The target is mL53, a protein of the large subunit of the vertebrate mitochondrial ribosome, and its sequence, which may be one domain of the whole, reads: MAAPKALINLKAVKEIAVQFCPFLRNVRATREFLARVNVERVRKTNYACVLRTDVRHDGSAPCVTVSFNDDEKLVMKSERLLCEEMLSAVQKLCQQKEPPSDTKK
The binder is a small designed protein, and the parent sequence at the outset reads: SIIQLVKAYRAGDRISVILENEDGELILDGFGEDEEDAIEAVREFLEDYGVDEEDIEEVLKEVLEYIEKLN

In silico complex, binder last:
């Protein structure tokens, strides 16, 4: 796999909600995604972005929901996704939604 | 319910698919290493979402066409 572009710029993001049930074996990518966005490098891009964690114990399938400032939501069915896939999708949408400036495609 | 293809793109060797439902929510599912894996993942998602079989086949056709354009 090519070098991942893991840095997420949250300027267009209003909220990230991470839901998972910790005893399921298909939640590693979801937990990794949470850890990757909950770092200072990412959080400092938008401190107003709310990071919500919903830890379930009922066997619910994992899900990551990203709510953007324009009221659009990205729902990631993270059961079948790798963390890098989720980061890439969020990064691409964030780039599309950034204010016009010096953003590179 | 109605689900539309928004985009498909290649990330390294993997294909990702973003769908949009009638409420305007974007849904990421269908990552795969090749066309078959991506199609199967999208199919499973649509079945779990409760999409009628007829509509599933329409979405899968669009996904396949989009994937073919990626190369």
């Amino acid at each position: 796999m090519a070098a991942p572009k893991a840095l997420i710029n949250l300027k267009a993001v209003k909220e990230i909600a991470v839901q998972f049930c910790p005893f399921l074996r298909n939640v590693r990518a979801t937990r990794e995604f949470l850890a990757r966005v909950n770092v200072e490098r990412v959080r400092k891009t938008n401190y107003a972005c709310v990071l919500r964690t919903d830890v379930r114990h009922d066997g619910s399938a994992p899900c990551v929901t990203v709510s953007f400032n324009d009221d659009e939501k990205l729902v990631m069915k993270s059961e079948r996704l790798l963390c890098e896939e989720m980061l890439s999708a969020v990064q691409k949408l964030c780039q599309q939604k950034e204010p016009p400036s010096d953003t590179k495609k | 319910s109605i689900i539309q293809l928004v985009k498909a793109y290649r990330a390294g060797d993997r294909i990702s698919v973003i769908l949009e439902n009638e409420d305007g929510e974007l849904i990421l599912d269908g990552f795969g290493e090749d066309e078959e894996d991506a199609i199967e993942a999208v199919r499973e998602f649509l079945e779990d979402y409760g999409v009628d079989e007829e509509d599933i086949e329409e979405v899968l056709k669009e996904v396949l066409e989009y994937i073919e354009k990626l190369n």
Whenever we speak here of an effect on binding, we mean a computer's prediction; the structures are computed too, and nothing has been measured.

Does R14A/E25A/F45Q render the binder less effective at binding the target? R14 sits on the binder's second strand, E25 on its third and F45 on its first helix. The model cannot place the parent sequence on the target with confidence, so we cannot say what these residues touch. Yes, less effective, by prediction. The variant has no trustworthy placement either. The substitutions remove two charges and put a polar side chain where a large aromatic one was, and a buried F45 would suffer from that. This is only an inference, and the three changes cannot be separated. The parent sequence stays.

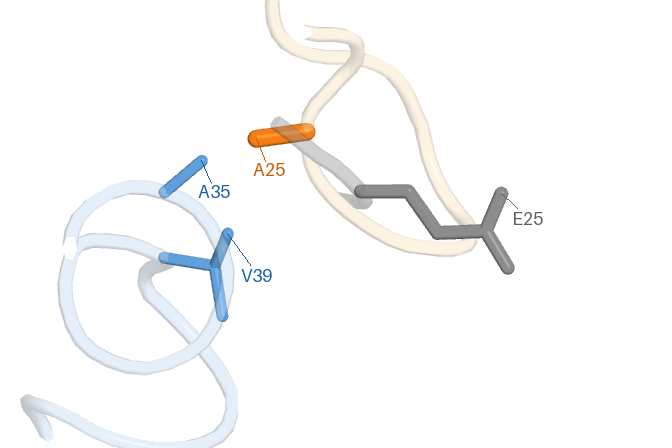
E25A in close-up, with the old side chain gray, the new one orange and the target's A35 and V39 blue. Each close-up shows one of several predicted models, with close polar atoms joined by dashes; the text counts only contacts that most of the models share.

What's E25V/L26V likely to do to binding? Both residues are neighbors on the binder's third strand, and neither has a dependable contact to describe beforehand. Likely diminish it, the prediction says. No reliable contacts appear afterwards. V25 gives up a negative charge and V26 is a smaller greasy side chain than leucine, but nothing in the contacts tells us which matters. The parent sequence is kept.

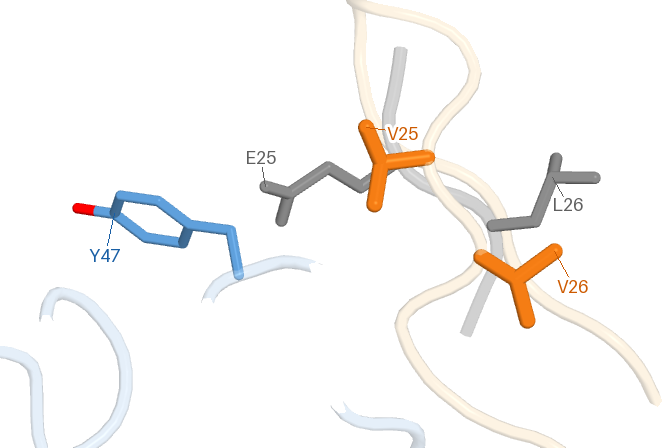
E25V and L26V in close-up, with the target's Y47 drawn.

Tell me whether the L26I/F31L variant gains or loses affinity for the target. L26 we have met; F31 lies in the loop just after that strand. Both substitutions swap one hydrophobic residue for another, and the old contacts remain unknown. It loses affinity, as predicted. The new placement is no more certain. L31 lacks the aromatic ring of F31, which may count against it, though I26 changes shape at the same time. We go on with the parent sequence unaltered.

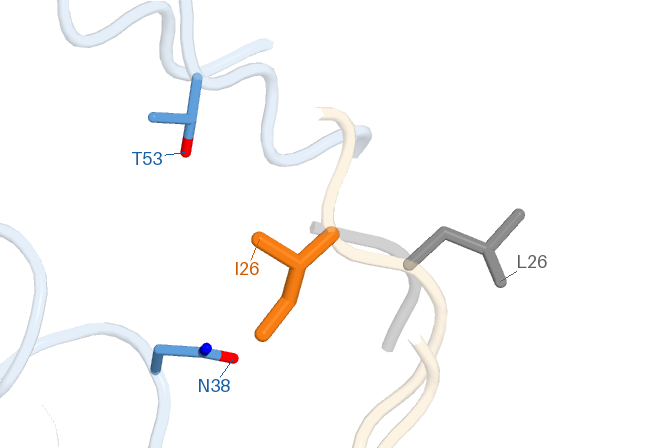
L26I in close-up, with the target's N38 and T53 drawn.

Tell me what L26V/E44Q does to affinity for the target. Here the strand residue L26 is shortened again, while E44, on the first helix, trades its negative charge for a neutral polar group. Neither has a confident contact before the change. The prediction is that it lowers it. Neither gains one afterwards, so the contacts do not explain the result. Neither substitution is carried forward.

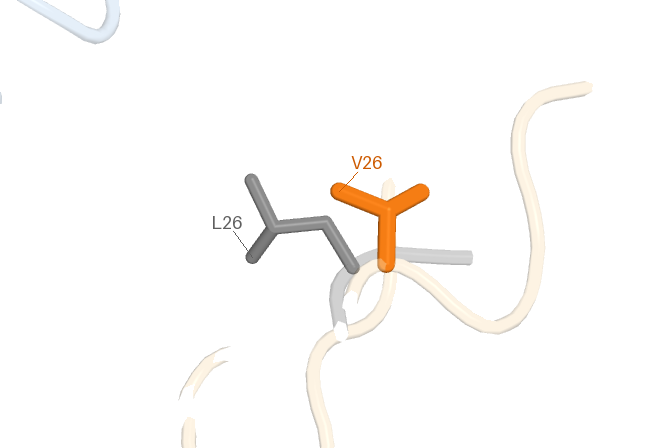
L26V in close-up, with no target residue near enough to be drawn.

Claim: the L28F/F45Y variant and the parent sequence bind the target about equally. True or false? L28 is on the third strand and F45 on the first helix; what they touch is still unknown. False; the variant is predicted to bind worse. Its placement is also unclear. F28 is bulkier than leucine and Y45 adds a polar hydroxyl to a hydrophobic ring, and either might disturb the packing inside the binder. That is a guess from size and polarity alone. The parent sequence holds.

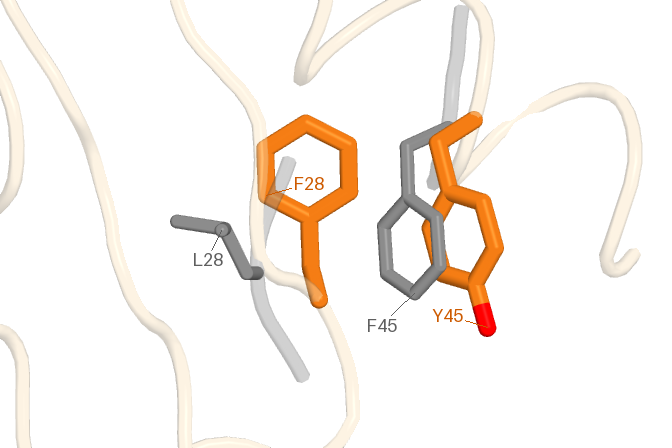
L28F and F45Y in close-up, with no target residue near enough to be drawn.

Does E25D/L26F/I27T render the binder less effective at binding the target? These are three consecutive residues of the third strand, all without a dependable contact in the parent sequence. Yes, less effective, according to the model. There is still no confident placement to read. D25 keeps the charge on a shorter side chain, F26 is larger, and T27 is more polar than isoleucine. With three changes at once, no single one can be blamed. All three are dropped.

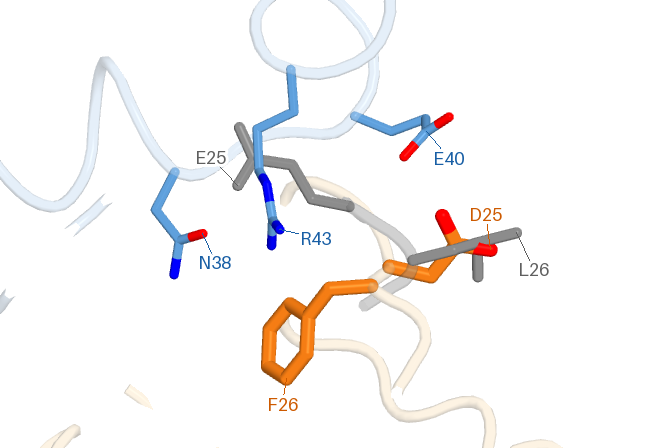
L26F and E25D in close-up, with the target's N38, E40 and R43 drawn.

What's Y9V/R14K likely to do to binding? Y9 is on the first strand and R14 on the second, and their contacts are not yet known. Likely diminish it, in the model's view. The contacts remain unknown afterwards. V9 loses both an aromatic ring and a hydroxyl, whereas K14 at least keeps its positive charge, so the larger chemical change is at position 9. Whether it causes the loss, this round cannot show. The parent sequence remains as it was.

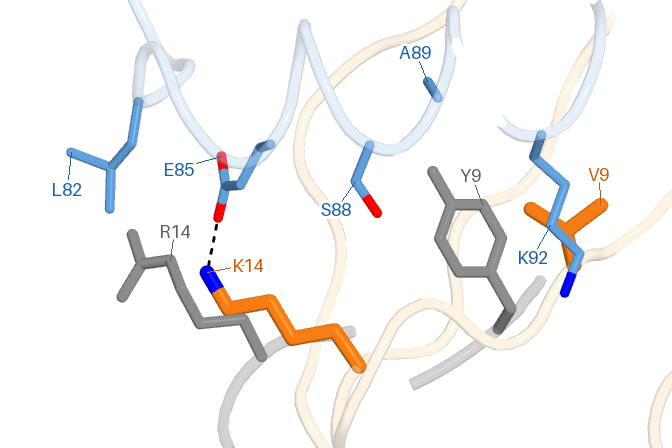
Y9V and R14K in close-up, with the target's L82, E85, S88, A89 and K92 drawn.

Tell me whether the V6H/I27V variant gains or loses affinity for the target. V6 is on the first strand and I27 on the third, both hydrophobic, and neither has a known contact. It gains affinity, by prediction. Now the model gives a confident placement: H6 lies lightly against the target's E72 and L93, and V27 lightly against V75 and K77. A polar histidine may suit the neighborhood of the charged E72 better than valine does, but the two substitutions arrive together. Both join the parent sequence.

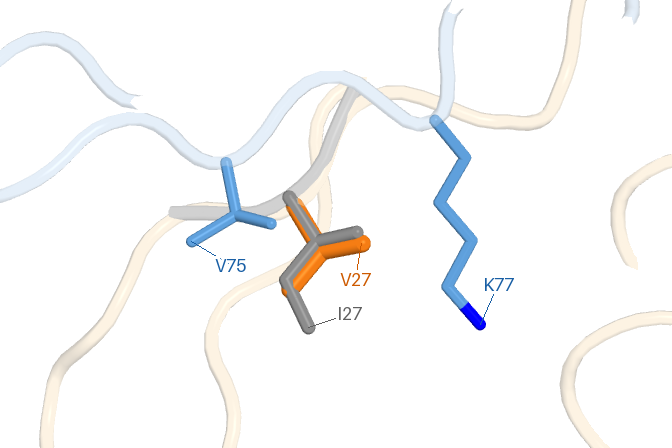
I27V in close-up, with the target's V75 and K77 drawn.

Tell me what K7R/D29Q/E44D does to affinity for the target. In the parent sequence K7, on the first strand, rests against the target's Q96. D29, in the loop after the third strand, rests against K77. E44, on the first helix, has no lasting contact with the target. The computed answer: it lowers it. The confident placement disappears, so none of the new residues has a readable contact. Since R7 and D44 keep their charges, the likelier trouble is Q29, which removes a negative charge beside the positive K77. That remains an inference. The parent sequence is unchanged.

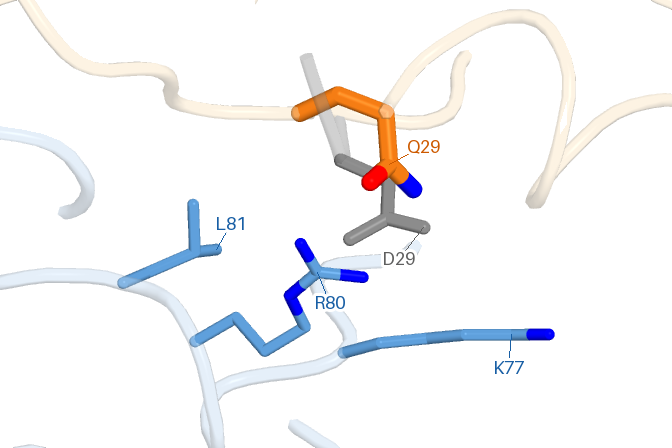
D29Q in close-up, with the target's K77, R80 and L81 drawn.

Claim: the K7M/S16L/L26Y variant and the parent sequence bind the target about equally. True or false? K7 leans on Q96, and S16, on the second strand, has no steady contact. L26 lies against E72, L74 and L93, while its backbone pairs with that of K73 and V75. False; the variant is predicted to bind better. M7 now rests on K92 and L16 on E85. Y26 keeps the backbone pairing and the old neighbors, touches K73 as well, and adds a hydrogen bond to E72. Elsewhere, H6 hydrogen-bonds to Q96 and Y9 to S88, while Y9 lets go of A89, and R14 no longer packs against L82 and E85. Tyrosine probably helps by being both large and able to hydrogen-bond, though its share of the gain cannot be isolated. All three are carried forward.

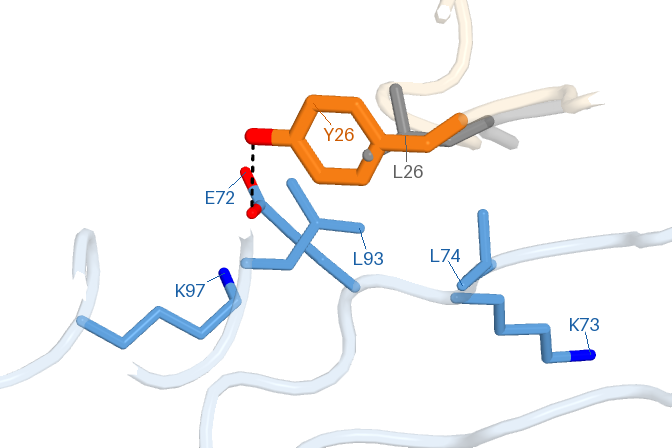
L26Y in close-up, with the target's E72, K73, L74, L93 and K97 drawn.

Does D29E/G30R render the binder less effective at binding the target? Both residues are in the loop after the third strand. D29 packs against K77 and forms a salt bridge with R80; G30 only grazes R80 and L81. Yes, less effective, the model predicts. The binder shifts on the target. E29 has no steady contact, R30 hydrogen-bonds to the backbone of R80, and R14 loses its own hydrogen bond to that backbone. Glutamate has the same charge as aspartate but is longer, so perhaps the fit is lost rather than the charge. The substitutions are set aside.

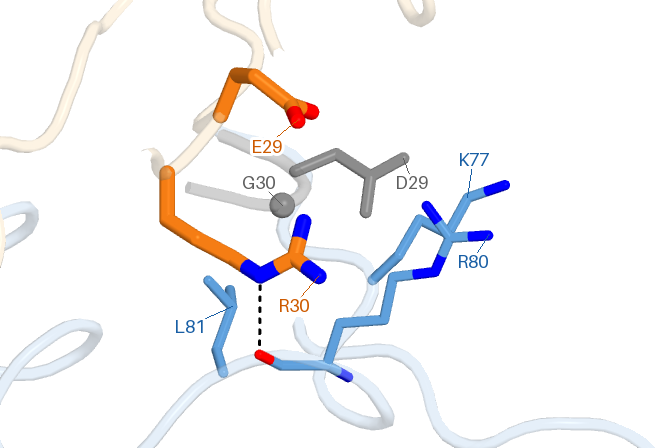
G30R and D29E in close-up, with the target's K77, R80 and L81 drawn.

What's G24Q/E44M likely to do to binding? G24, at the start of the third strand, lightly meets the target's E72 and K73. E44, on the helix, has no steady contact with the target. Likely diminish it, and by a large margin, the prediction says. The confident placement is gone. Glutamine is far bigger than glycine, so crowding near E72 and K73 is a reasonable suspicion, but E44M changes too and may matter within the binder. The parent sequence stands.

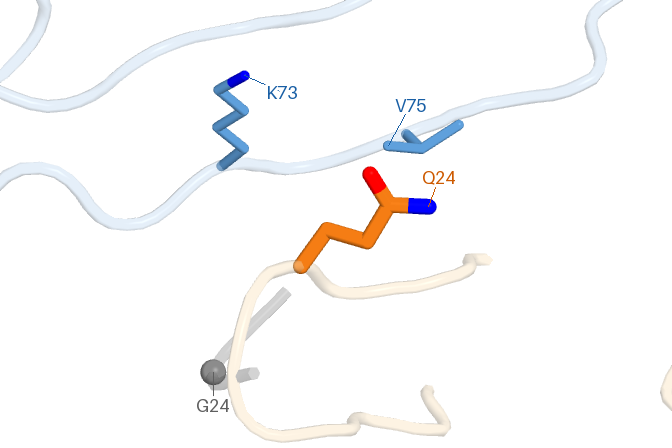
G24Q in close-up, with the variant laid onto the earlier design and the target's K73 and V75 drawn.

Tell me whether the R14E/E25D variant gains or loses affinity for the target. R14, on the second strand, hydrogen-bonds to the backbone of R80 and forms a salt bridge with E85. E25, on the third, just meets K73. It loses affinity, and heavily, by prediction. No confident contacts survive. E14 reverses the charge facing E85, so attraction would become repulsion, a likely reason although E25D comes along with it. Neither is kept.

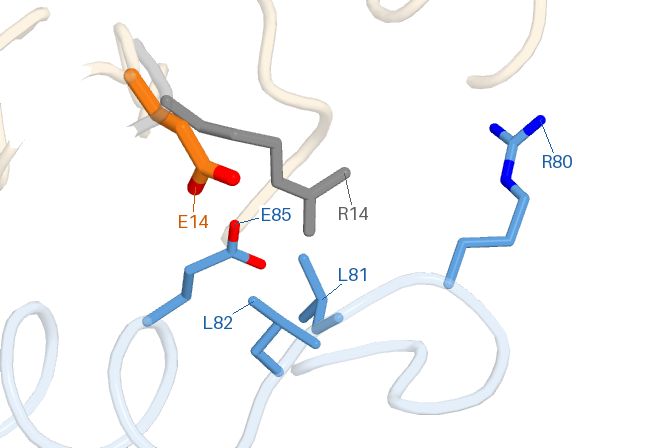
R14E in close-up, with the target's R80, L81, L82 and E85 drawn.

Tell me what Y9F/G30R does to affinity for the target. Y9, on the first strand, hydrogen-bonds to S88 and to the backbone of A89, and packs against K92. G30, in the loop, grazes R80 and L81. Raises it, and by a wide margin, in the model's estimate. F9 gives up the hydrogen bonds but packs on S88, A89 and K92, while R30 has no steady contact. Around them, A11 now meets E85, I18 meets L74 and E25 meets V75; E20 is no longer uncomfortably near the like-charged E72. On the other side of the ledger, H6 stops packing on Q96 and Y26 on L93. The aromatic ring at position 9 seems to matter more than its hydroxyl, but G30R shares the credit. Both enter the parent sequence.

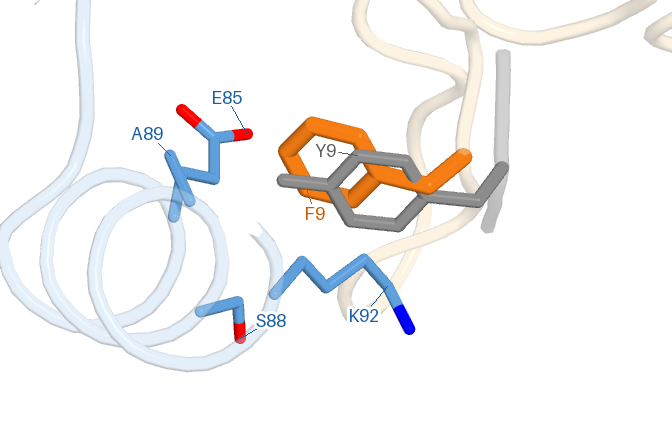
Y9F in close-up, with the target's E85, S88, A89 and K92 drawn.

Claim: the A11V/D29E variant and the parent sequence bind the target about equally. True or false? A11, on the first strand, packs against E85, and D29, in the loop, against K77. False; the variant is predicted to bind far worse. V11 merely brushes E84 and S88. E29 stays on K77 and even forms a salt bridge with it, yet the binder shifts: R14 loses its hydrogen bond to the backbone of R80, and F31 leaves R80 and L81. Valine's extra bulk may be what displaces it, though D29E could contribute. Both are discarded.

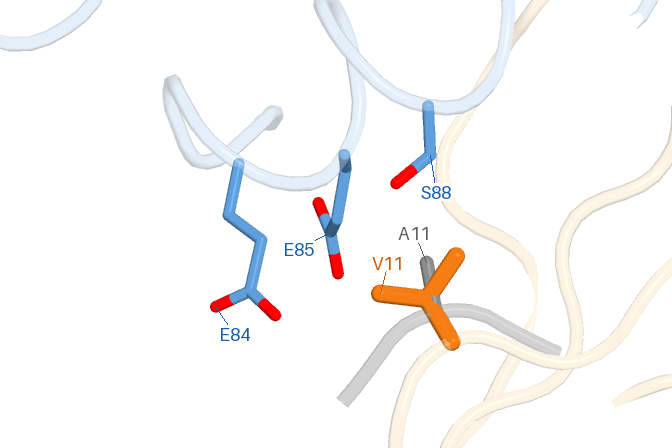
A11V in close-up, with the target's E84, E85 and S88 drawn.

Does H6N/L16P/Y26L render the binder less effective at binding the target? H6 hydrogen-bonds to Q96, and L16 packs against E85. Y26 hydrogen-bonds to E72, packs on E72 and L74, and pairs through its backbone with K73 and V75. Yes, much less effective, by prediction. N6 has no steady contact, and P16 still packs on E85. L26 keeps the backbone pairing and packs on E72, L74 and L93, but has no hydrogen bond to E72. Nearby, R14 packs on L82 and E85, E25 leaves V75, F31 leaves L81, and E20 again sits near the like-charged E72. The loss of two polar contacts, at positions 6 and 26, is a plausible cause, with L16P not excluded. The parent sequence is retained.

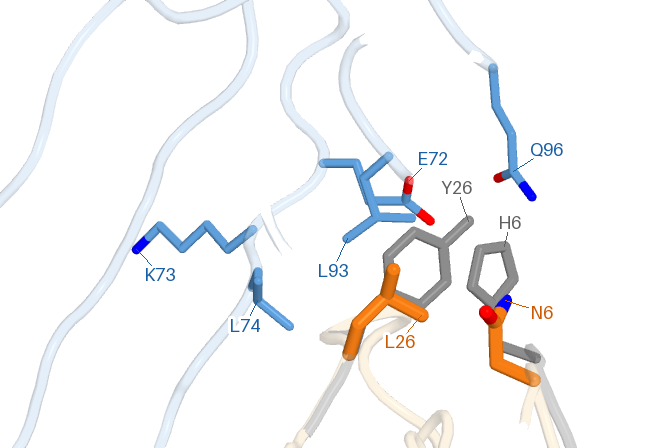
Y26L and H6N in close-up, with the target's E72, K73, L74, L93 and Q96 drawn.

What's Y26W/V27A likely to do to binding? Both are on the third strand. Y26 has the contacts just described, and V27 packs against K77. Likely diminish it, and severely, the model says. Neither new residue has a confident contact. W26 is still aromatic but bulkier, and A27 offers less surface to K77; either could be at fault, and the contacts cannot decide. Neither is adopted.

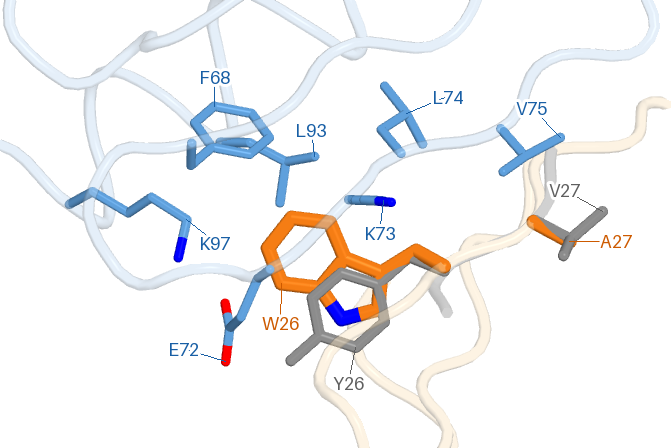
Y26W and V27A in close-up, with the target's F68, E72, K73, L74, V75, L93 and K97 drawn.

So which sequence comes out best overall? It is the one carrying V6H/I27V, K7M/S16L/L26Y and Y9F/G30R, predicted to bind far better than the starting design: SIIQLHMAFRAGDRILVILENEDGEYVLDRFGEDEEDAIEAVREFLEDYGVDEEDIEEVLKEVLEYIEKLN

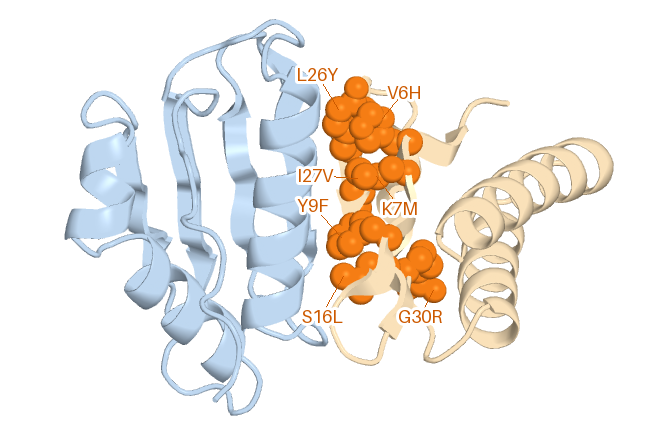
The whole complex, with the target pale blue, the binder pale orange and the side chains that differ from the start shown as orange spheres.

What, then, does this target want from a binder? The predictions favor three strands laid against one helix of the target, from E85 to Q96, its strand from E72 to K77, and the loop at R80 to L82. On the binder's third strand, the backbone of positions 26 and 28 pairs with the target's strand. Position 26 favors tyrosine, which reaches E72; every round with leucine, tryptophan or another hydrophobic residue put in there fares worse, always with a second change present. Position 27 favors valine, with threonine and alanine both in losing combinations.

On the first strand, position 9 favors phenylalanine against S88, A89 and K92, position 6 a histidine that can reach Q96, position 7 a methionine by K92, and position 11 a small alanine by E85. On the second, position 14 favors arginine, which answers E85 with the opposite charge; alanine, lysine and glutamate all appear in losing rounds. Leucine at 16 and isoleucine at 18 add hydrophobic packing. In the loop, position 29 favors aspartate near K77, while arginine at 30 seems tolerated rather than useful, since it loses in one pairing, wins in another and has no steady contact in the best design.

What is best avoided? Negative charge facing E85, bulk at positions 11 and 24, and casual changes to helix positions 44 and 45, which fare badly in every combination even where no target contact is seen. Because every round changes at least two residues, these are leanings of the model, not isolated effects.